Student: The target is NADPH-dependent 7-cyano-7-deazaguanine reductase.

Target sequence: MLDAEKLRELRSILKTIPNEFEGREYTVELFTEELTSRCPFRGLPDFYRLRLIYVPDRDLVELKSLKFYLQGFRDVGITHESLLNVIFEDLLDLLKPRYLRAELYVNVRGGIRTTVRREHGEPCGTACGVREGTIPEGR

Starting nanobody, numbered sequentially: QVQLQESGGGLVQAGGSLRLSCAVSGITVSDAIMYWYRQAPGKQRELVAIILLLGLTIYADSAKGRFTISRDNTKNTVYLQMDNLKPEDTAVYYCNANRRNTDYWGQGTQVTVSS

Backbone model:
Amino acid sequence: MLDAEKLRELRSILKTIPNEFEGREYTVELFTEELTSRCPFRGLPDFYRLRLIYVPDRDLVELKSLKFYLQGFRDVGITHESLLNVIFEDLLDLLKPRYLRAELYVNVRGGIRTTVRREHGEPCGTACGVREGTIPEGR
Amino acid sequence: QVQLQESGGGLVQAGGSLRLSCAVSGITVSDAIMYWYRQAPGKQRELVAIILLLGLTIYADSAKGRFTISRDNTKNTVYLQMDNLKPEDTAVYYCNANRRNTDYWGQGTQVTVSS
């Protein structure tokens, strides 16, 4: 079962720094292969790659806090779909960005490859470009 | 100035229903993650329900199937519909908004469920 208390605790880890170029349109892209959670049914670990793309407004996510926030999911029993949605909603509120896209790639272990995606807002104009997500190479 | 005002508490018989309201001013309810918490006498405050920015809901195990969190953006109000109430649901219920990791709390409303 999804542990609402744990999710609330994890959210409090996230921090921001000011966007010194507020008013200019640009894209920040972040990628990590260090995301792990637990299968909610069997408790076995699941491993992910996560791509985050946003057009900042007032705030940027502070990367040390983002790393600890993501690491906190290692002991959370959660479905792949819920994991992406929780992370997306937490970052959407934290950053209030002009645009946010999140892509979760689930490492293949049982013959089914799962990708979960969300986006909200308007991407950067043509000059910024938002790259289409690619599936990072699995190991 | 962000303010949250809970209402709708009261005394109800076991098996009954109540609808709590949280009227919000100073922020838009869809611009914060909204929570209901409760605190029974002598116990720690516990999370009951969450409604995320884009409307996804998450419930504590004790609330699943009986409680429903919702919001009305036109009234800037969050609700907790509580059905099939049990004596163990007796508590002060608090509305909480978390916006950019800043918490705003209401003063609470008492719910008492008699057997």

All structures and binding outcomes here are computed, not measured.

What happens with the binder's leucine 53 to tyrosine and leucine 56 to tyrosine, both in CDR2?

Tutor: The candidate ranks far worse. Leu53 originally rests against the target's helical Leu92 and Asp93, while Leu56 only grazes Asn85 and Glu89. With two bulky rings, no reliable pose emerges, and neither can be blamed individually.

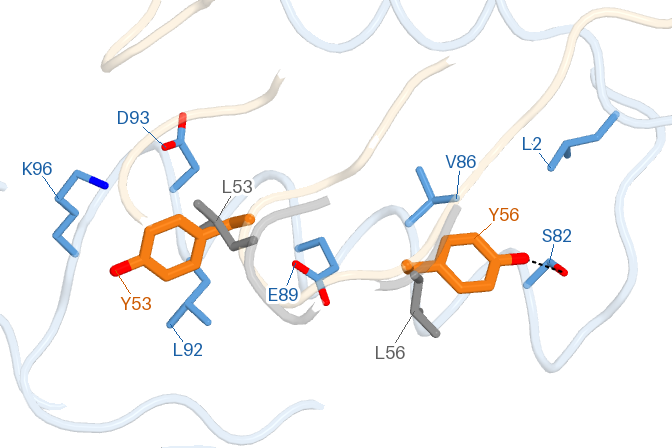
Leucines 53 and 56 to tyrosine near target Glu89 and Leu92, with old side chains gray, new ones orange and target residues blue. Dashes in these pictures mark polar contacts in a single prediction; the text follows the consensus of the predictions, so the two can differ.

Student: What about leucine 53 to isoleucine?

Tutor: The modelled interaction gets much weaker, leaving no dependable pose. Isoleucine is equally hydrophobic but branches nearer the backbone, so shape probably matters beside the target's Leu92.

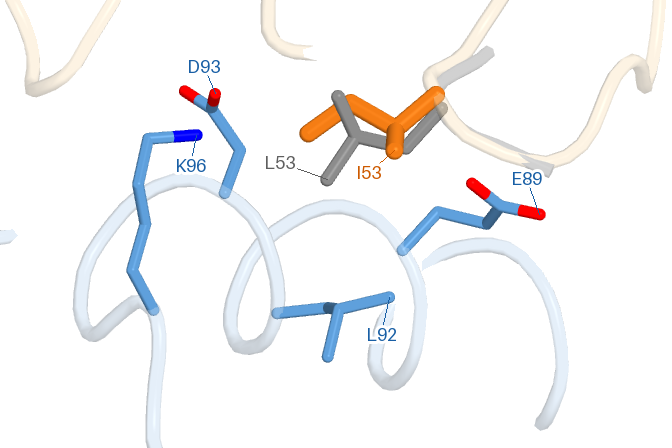
Leucine 53 to isoleucine, with target Glu89, Leu92 and Asp93.

Student: And leucine 52 to glycine in CDR2, with threonine 102 to aspartate in CDR3?

Tutor: The calculation strongly disfavors the pair. Leu52 leans on the target's Glu89, and Thr102 has no lasting contact. The candidate cannot be placed confidently, so the cause stays unclear.

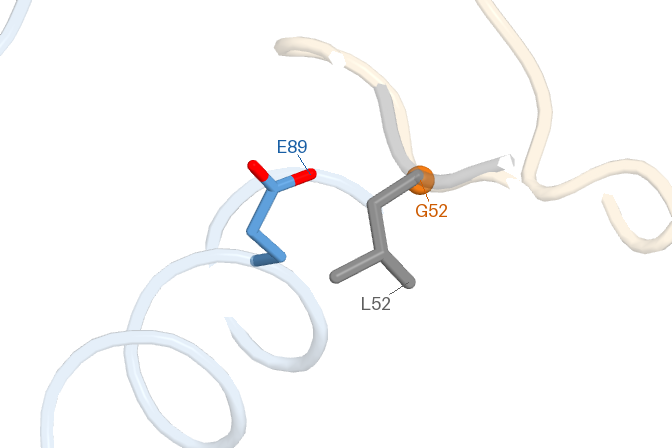
Leucine 52 to glycine, with target Glu89.

Student: Isoleucine 33 to phenylalanine in CDR1, with leucine 54 to threonine in CDR2?

Tutor: The modelled interface improves, making this the incumbent. Phe33 keeps isoleucine's contacts with the target's Arg11 and Asp93, and also reaches Glu89. Thr54 gives up packing on Leu92, Arg118 and His120, but its hydroxyl hydrogen-bonds to Glu89. Either replacement could be responsible.

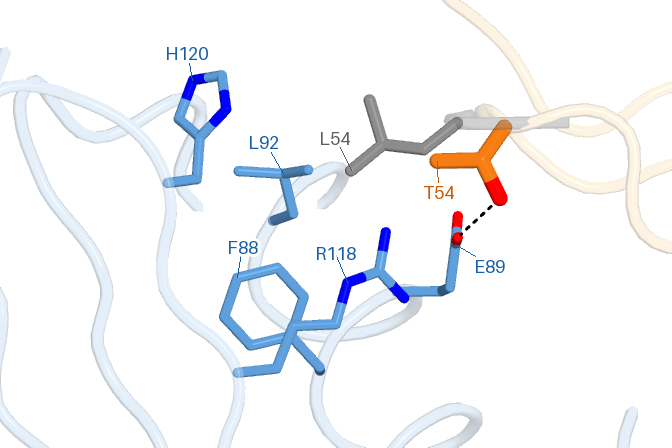
Leucine 54 to threonine, with target Glu89, Leu92, Arg118 and His120.

Student: Then phenylalanine 33 to tryptophan?

Tutor: It ranks far worse, with no trustworthy pose. Phenylalanine fits among the target's Arg11, Glu89 and Asp93, where a double ring may be too large.

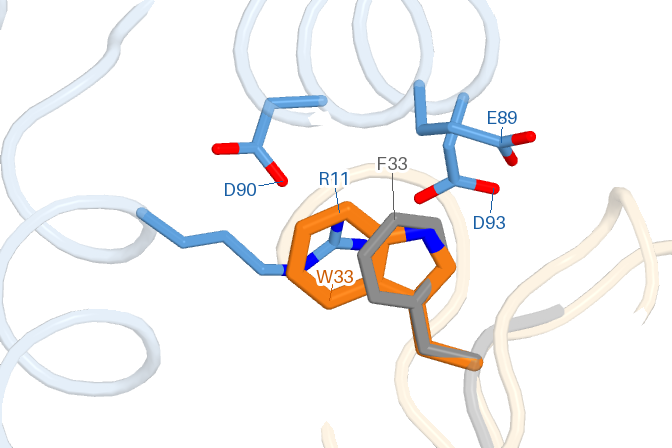
Phenylalanine 33 to tryptophan, overlaid on the earlier pose, with target Arg11, Glu89 and Asp93.

Student: How does aspartate 31 to glycine, in CDR1, fare?

Tutor: The modelled interface deteriorates sharply. The backbone hydrogen bond to the target's Lys96 survives, but the salt bridge goes, and binder Leu53 loses touch with target Leu92. Despite new hydrogen bonds elsewhere, the charge pair appears important.

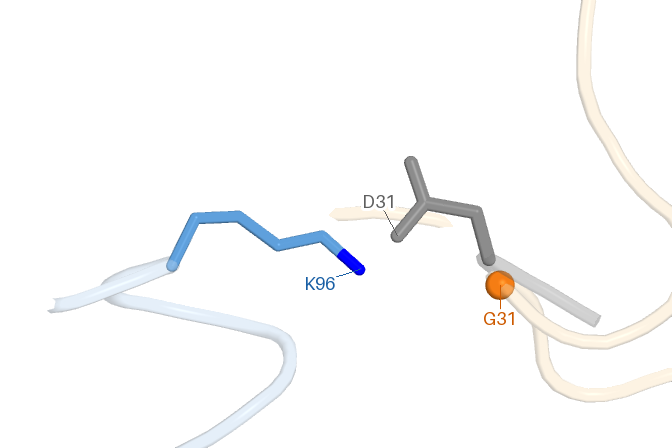
Aspartate 31 to glycine, with target Lys96.

Student: And arginine 100 to glutamine, in CDR3?

Tutor: The modelled interaction gets stronger, and this becomes the incumbent. Arginine forms a salt bridge with the target's Asp59 but lies near positively charged Arg58. Neutral glutamine loses both, keeps the Asp93 and Lys96 contacts, and packs against Leu94 while hydrogen-bonding to its backbone. Less repulsion and the new contacts plausibly outweigh the lost bridge.

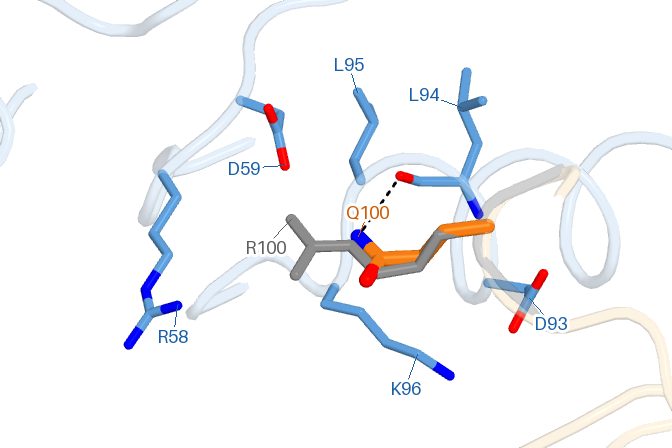
Arginine 100 to glutamine, with target Arg58, Asp59, Leu94 and Lys96.

Student: What does leucine 53 to histidine do?

Tutor: It is heavily disfavored by the calculation. Histidine still meets the target's Leu92 and Asp93, but the backbone hydrogen bond to Glu89 disappears, as does binder Thr54's bond to target Arg118. The polar ring seems to unsettle the loop.

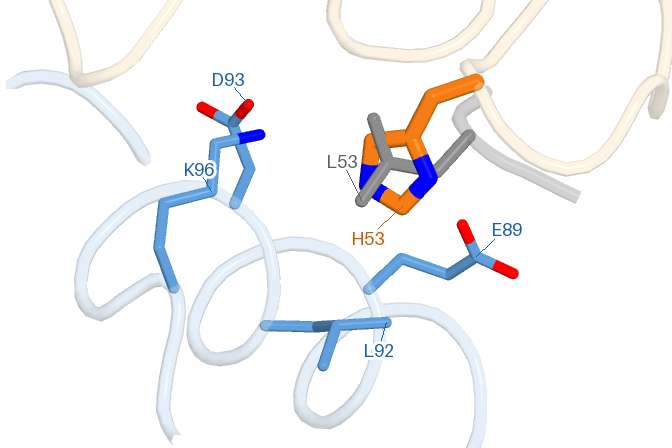
Leucine 53 to histidine, with target Glu89, Leu92 and Asp93.

Student: Threonine 54 to leucine, with isoleucine 58 to valine, also in CDR2?

Tutor: Together they rank far worse. Leu54 trades side-chain hydrogen bonds to the target's Glu89 and Arg118 for packing on Leu92 and Arg118. Val58 retains Leu2 and Ala4 and adds Leu7, while binder Gln100 stops packing on Leu94. These shifts hardly explain so large a drop.

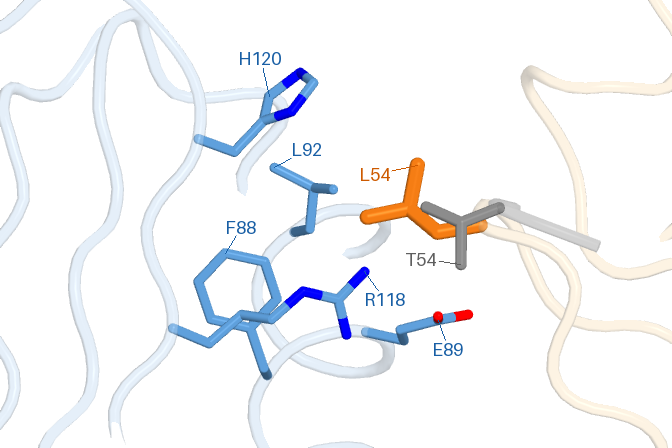
Threonine 54 to leucine, with target Glu89, Leu92 and Arg118.

Student: Suppose threonine 54 to leucine comes with asparagine 98 to leucine, in CDR3?

Tutor: The modelled interaction gets weaker. Leu98 merely touches the target's Arg11, where asparagine makes hydrogen bonds, and binder Phe33 loses Arg11 too. Leu54 drops threonine's side-chain bonds without gaining packing. Both sites shed polar contacts, so either may contribute.

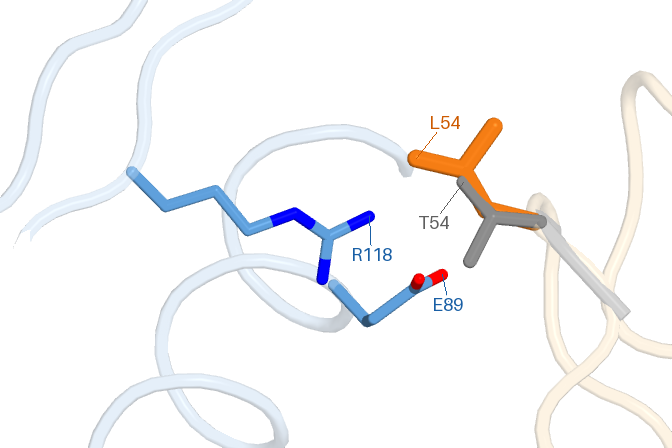
Threonine 54 to leucine, with target Glu89 and Arg118.

Student: What about leucine 53 to tyrosine by itself?

Tutor: The modelled interface deteriorates greatly. Tyrosine gains a hydrogen bond to the target's Lys96 but stops packing on Asp93, and binder Thr54 loses its bond to Arg118. An extra bond apparently cannot make up for leucine's fit.

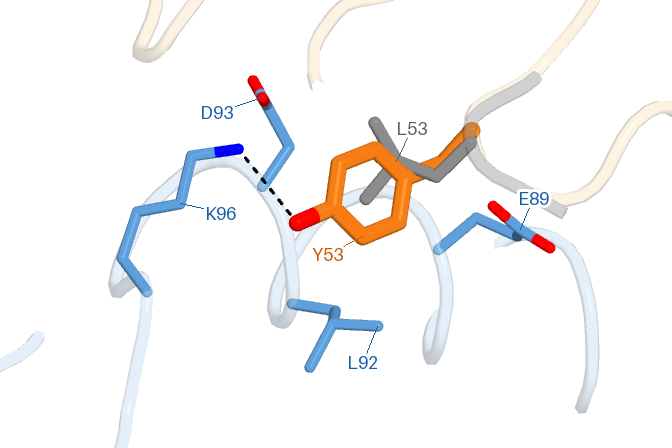
Leucine 53 to tyrosine, with target Leu92, Asp93 and Lys96.

Student: And leucine 52 to glycine with threonine 54 to leucine?

Tutor: This candidate is favored and takes over as incumbent. Gly52 nearly lets go of the target's Glu89, while Leu54 exchanges threonine's side-chain bonds for packing on Leu92 and the strand residues Arg118 and His120. Binder Leu56 gains contact with Val86 and a backbone bond to Glu89. Glycine may let the loop settle closer, though each replacement also appears in losing pairs and neither is tested alone.

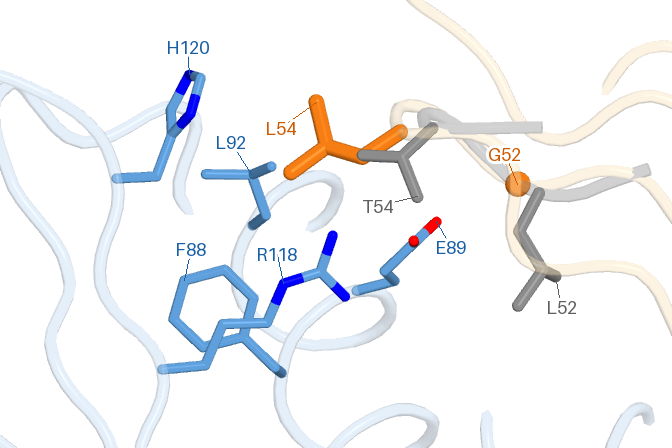
Threonine 54 to leucine and leucine 52 to glycine, with target Glu89, Leu92, Arg118 and His120.

Student: How about tyrosine 35 to arginine, in CDR1?

Tutor: It ranks far worse and yields no convincing pose. Tyr35 packs on the target's Arg8 and hydrogen-bonds to both Arg8 and Arg11. Another positive charge there would likely be repelled.

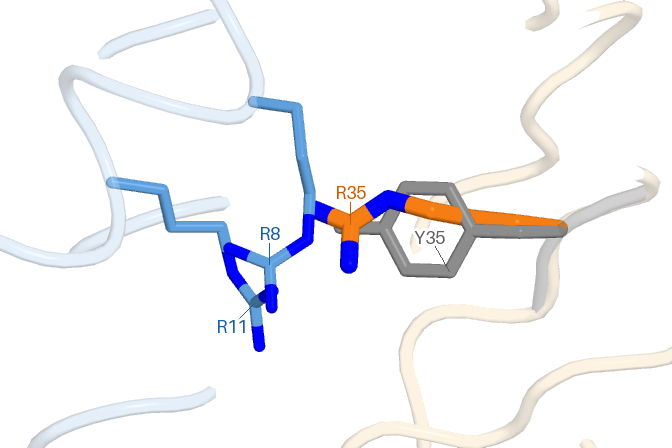
Tyrosine 35 to arginine, overlaid on the earlier pose, with target Arg8 and Arg11.

Student: Leucine 54 to valine, with tyrosine 59 to tryptophan in CDR2?

Tutor: The modelled interaction gets much weaker. Shorter Val54 misses the target's Leu92 and His120, and binder positions 53 and 54 both lose backbone bonds to Glu89. Tyr59 only brushes Leu2 and Ala4, and tryptophan makes no steady contact. The loosened loop is a plausible cause, but the replacements cannot be separated.

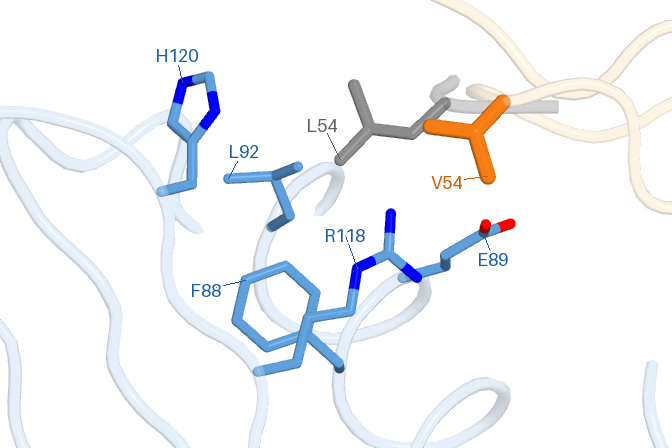
Leucine 54 to valine, with target Glu89, Leu92, Arg118 and His120.

Student: What of leucine 56 to arginine with glutamine 100 to alanine?

Tutor: The calculation strongly disfavors them, and the pose becomes uncertain. Arginine puts a charge where leucine lies against the target's Asn85, Val86 and Glu89. Alanine cannot supply glutamine's side-chain bonds to Asp59 and the Leu94 backbone. Either could be costly.

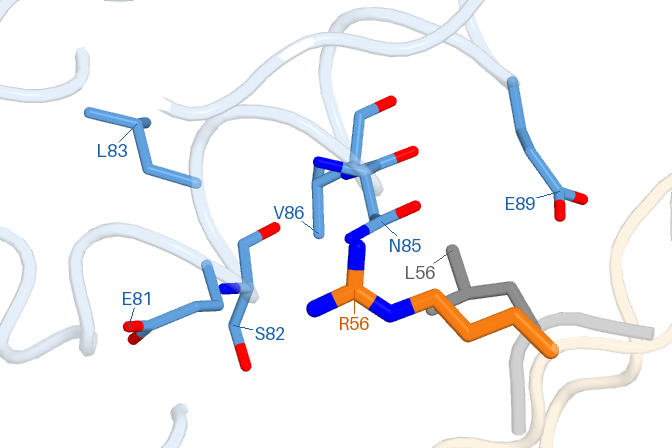
Leucine 56 to arginine, overlaid on the earlier pose, with target Asn85, Val86 and Glu89.

Student: And leucine 56 to tyrosine alone?

Tutor: The modelled interface deteriorates. Tyrosine still packs on the target's Glu89 but loses the backbone bond to it, along with the Asn85 and Val86 contacts. The ring probably sits less snugly along this helix.

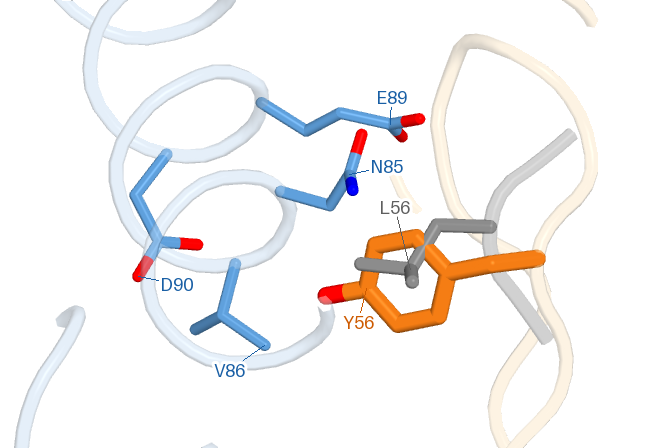
Leucine 56 to tyrosine, with target Asn85, Val86 and Glu89.

Student: Tyrosine 35 to leucine, with leucine 53 to tyrosine?

Tutor: That ranks far worse. Leu35 has no hydroxyl and scarcely reaches the target's Arg8 and Arg11. Tyr53 keeps Leu92 and Asp93 but loses the backbone bond to Glu89. Since Tyr53 is already disfavored alone, Leu35's share is unknown.

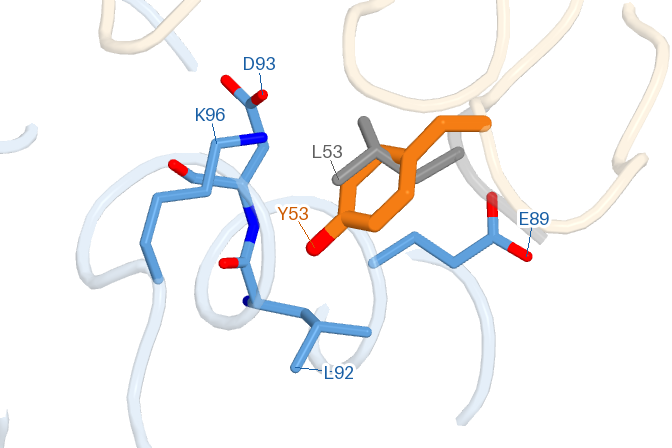
Leucine 53 to tyrosine, with target Glu89, Leu92 and Asp93.

Student: And leucine 54 to alanine with isoleucine 58 to phenylalanine?

Tutor: The modelled interaction gets weaker. Ala54 keeps the backbone bond to the target's Glu89 but none of leucine's packing. Phe58 touches the same Leu2, Ala4 and Leu7 as isoleucine, while binder Leu47 loses its backbone bond to Glu5. Lost packing or added bulk could each explain it.

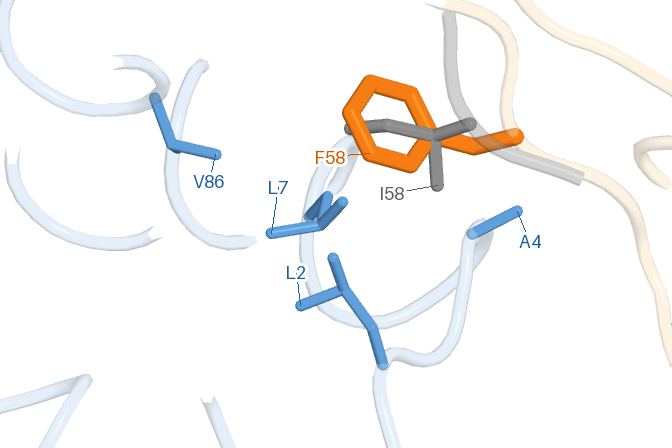
Isoleucine 58 to phenylalanine, with target Leu2, Ala4 and Leu7.

Student: Which design is best overall?

Tutor: The incumbent carrying isoleucine 33 to phenylalanine, leucine 52 to glycine and arginine 100 to glutamine, with Leu54 restored. It ranks far better than the start, with a confidently predicted interface.

Final sequence: QVQLQESGGGLVQAGGSLRLSCAVSGITVSDAFMYWYRQAPGKQRELVAIIGLLGLTIYADSAKGRFTISRDNTKNTVYLQMDNLKPEDTAVYYCNANRQNTDYWGQGTQVTVSS

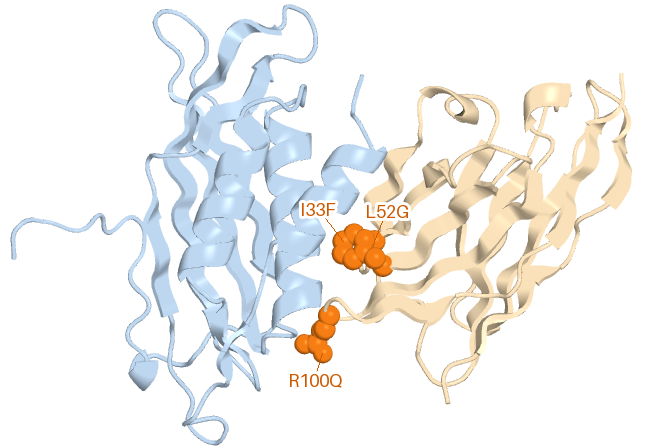
The final complex, target pale blue and binder pale orange, with side chains that differ from the start as orange spheres.

Student: So what does this target want from a binder?

Tutor: The predictions favor binder leucines at 53, 54 and 56 along the target helix from Asn85 to Asp93, with backbone bonds to Glu89. Leu53 tolerates none of the alternatives tried, while Leu54 does best alongside Gly52. Binder Phe33 bridges the target's Arg11 and that helix, and Ile58 covers its Leu2, Ala4 and Leu7.

Among polar contacts, the favored design pairs binder Asp31 with target Lys96, hydrogen-bonds binder Tyr35 and Asn98 to the target's helical arginines, and places neutral Gln100 by target Asp59 and Leu94. The calculations argue against rings at binder positions 53 and 56, isoleucine at 53, tryptophan at 33, removing the acid at 31, and positive charge at 35 or 100.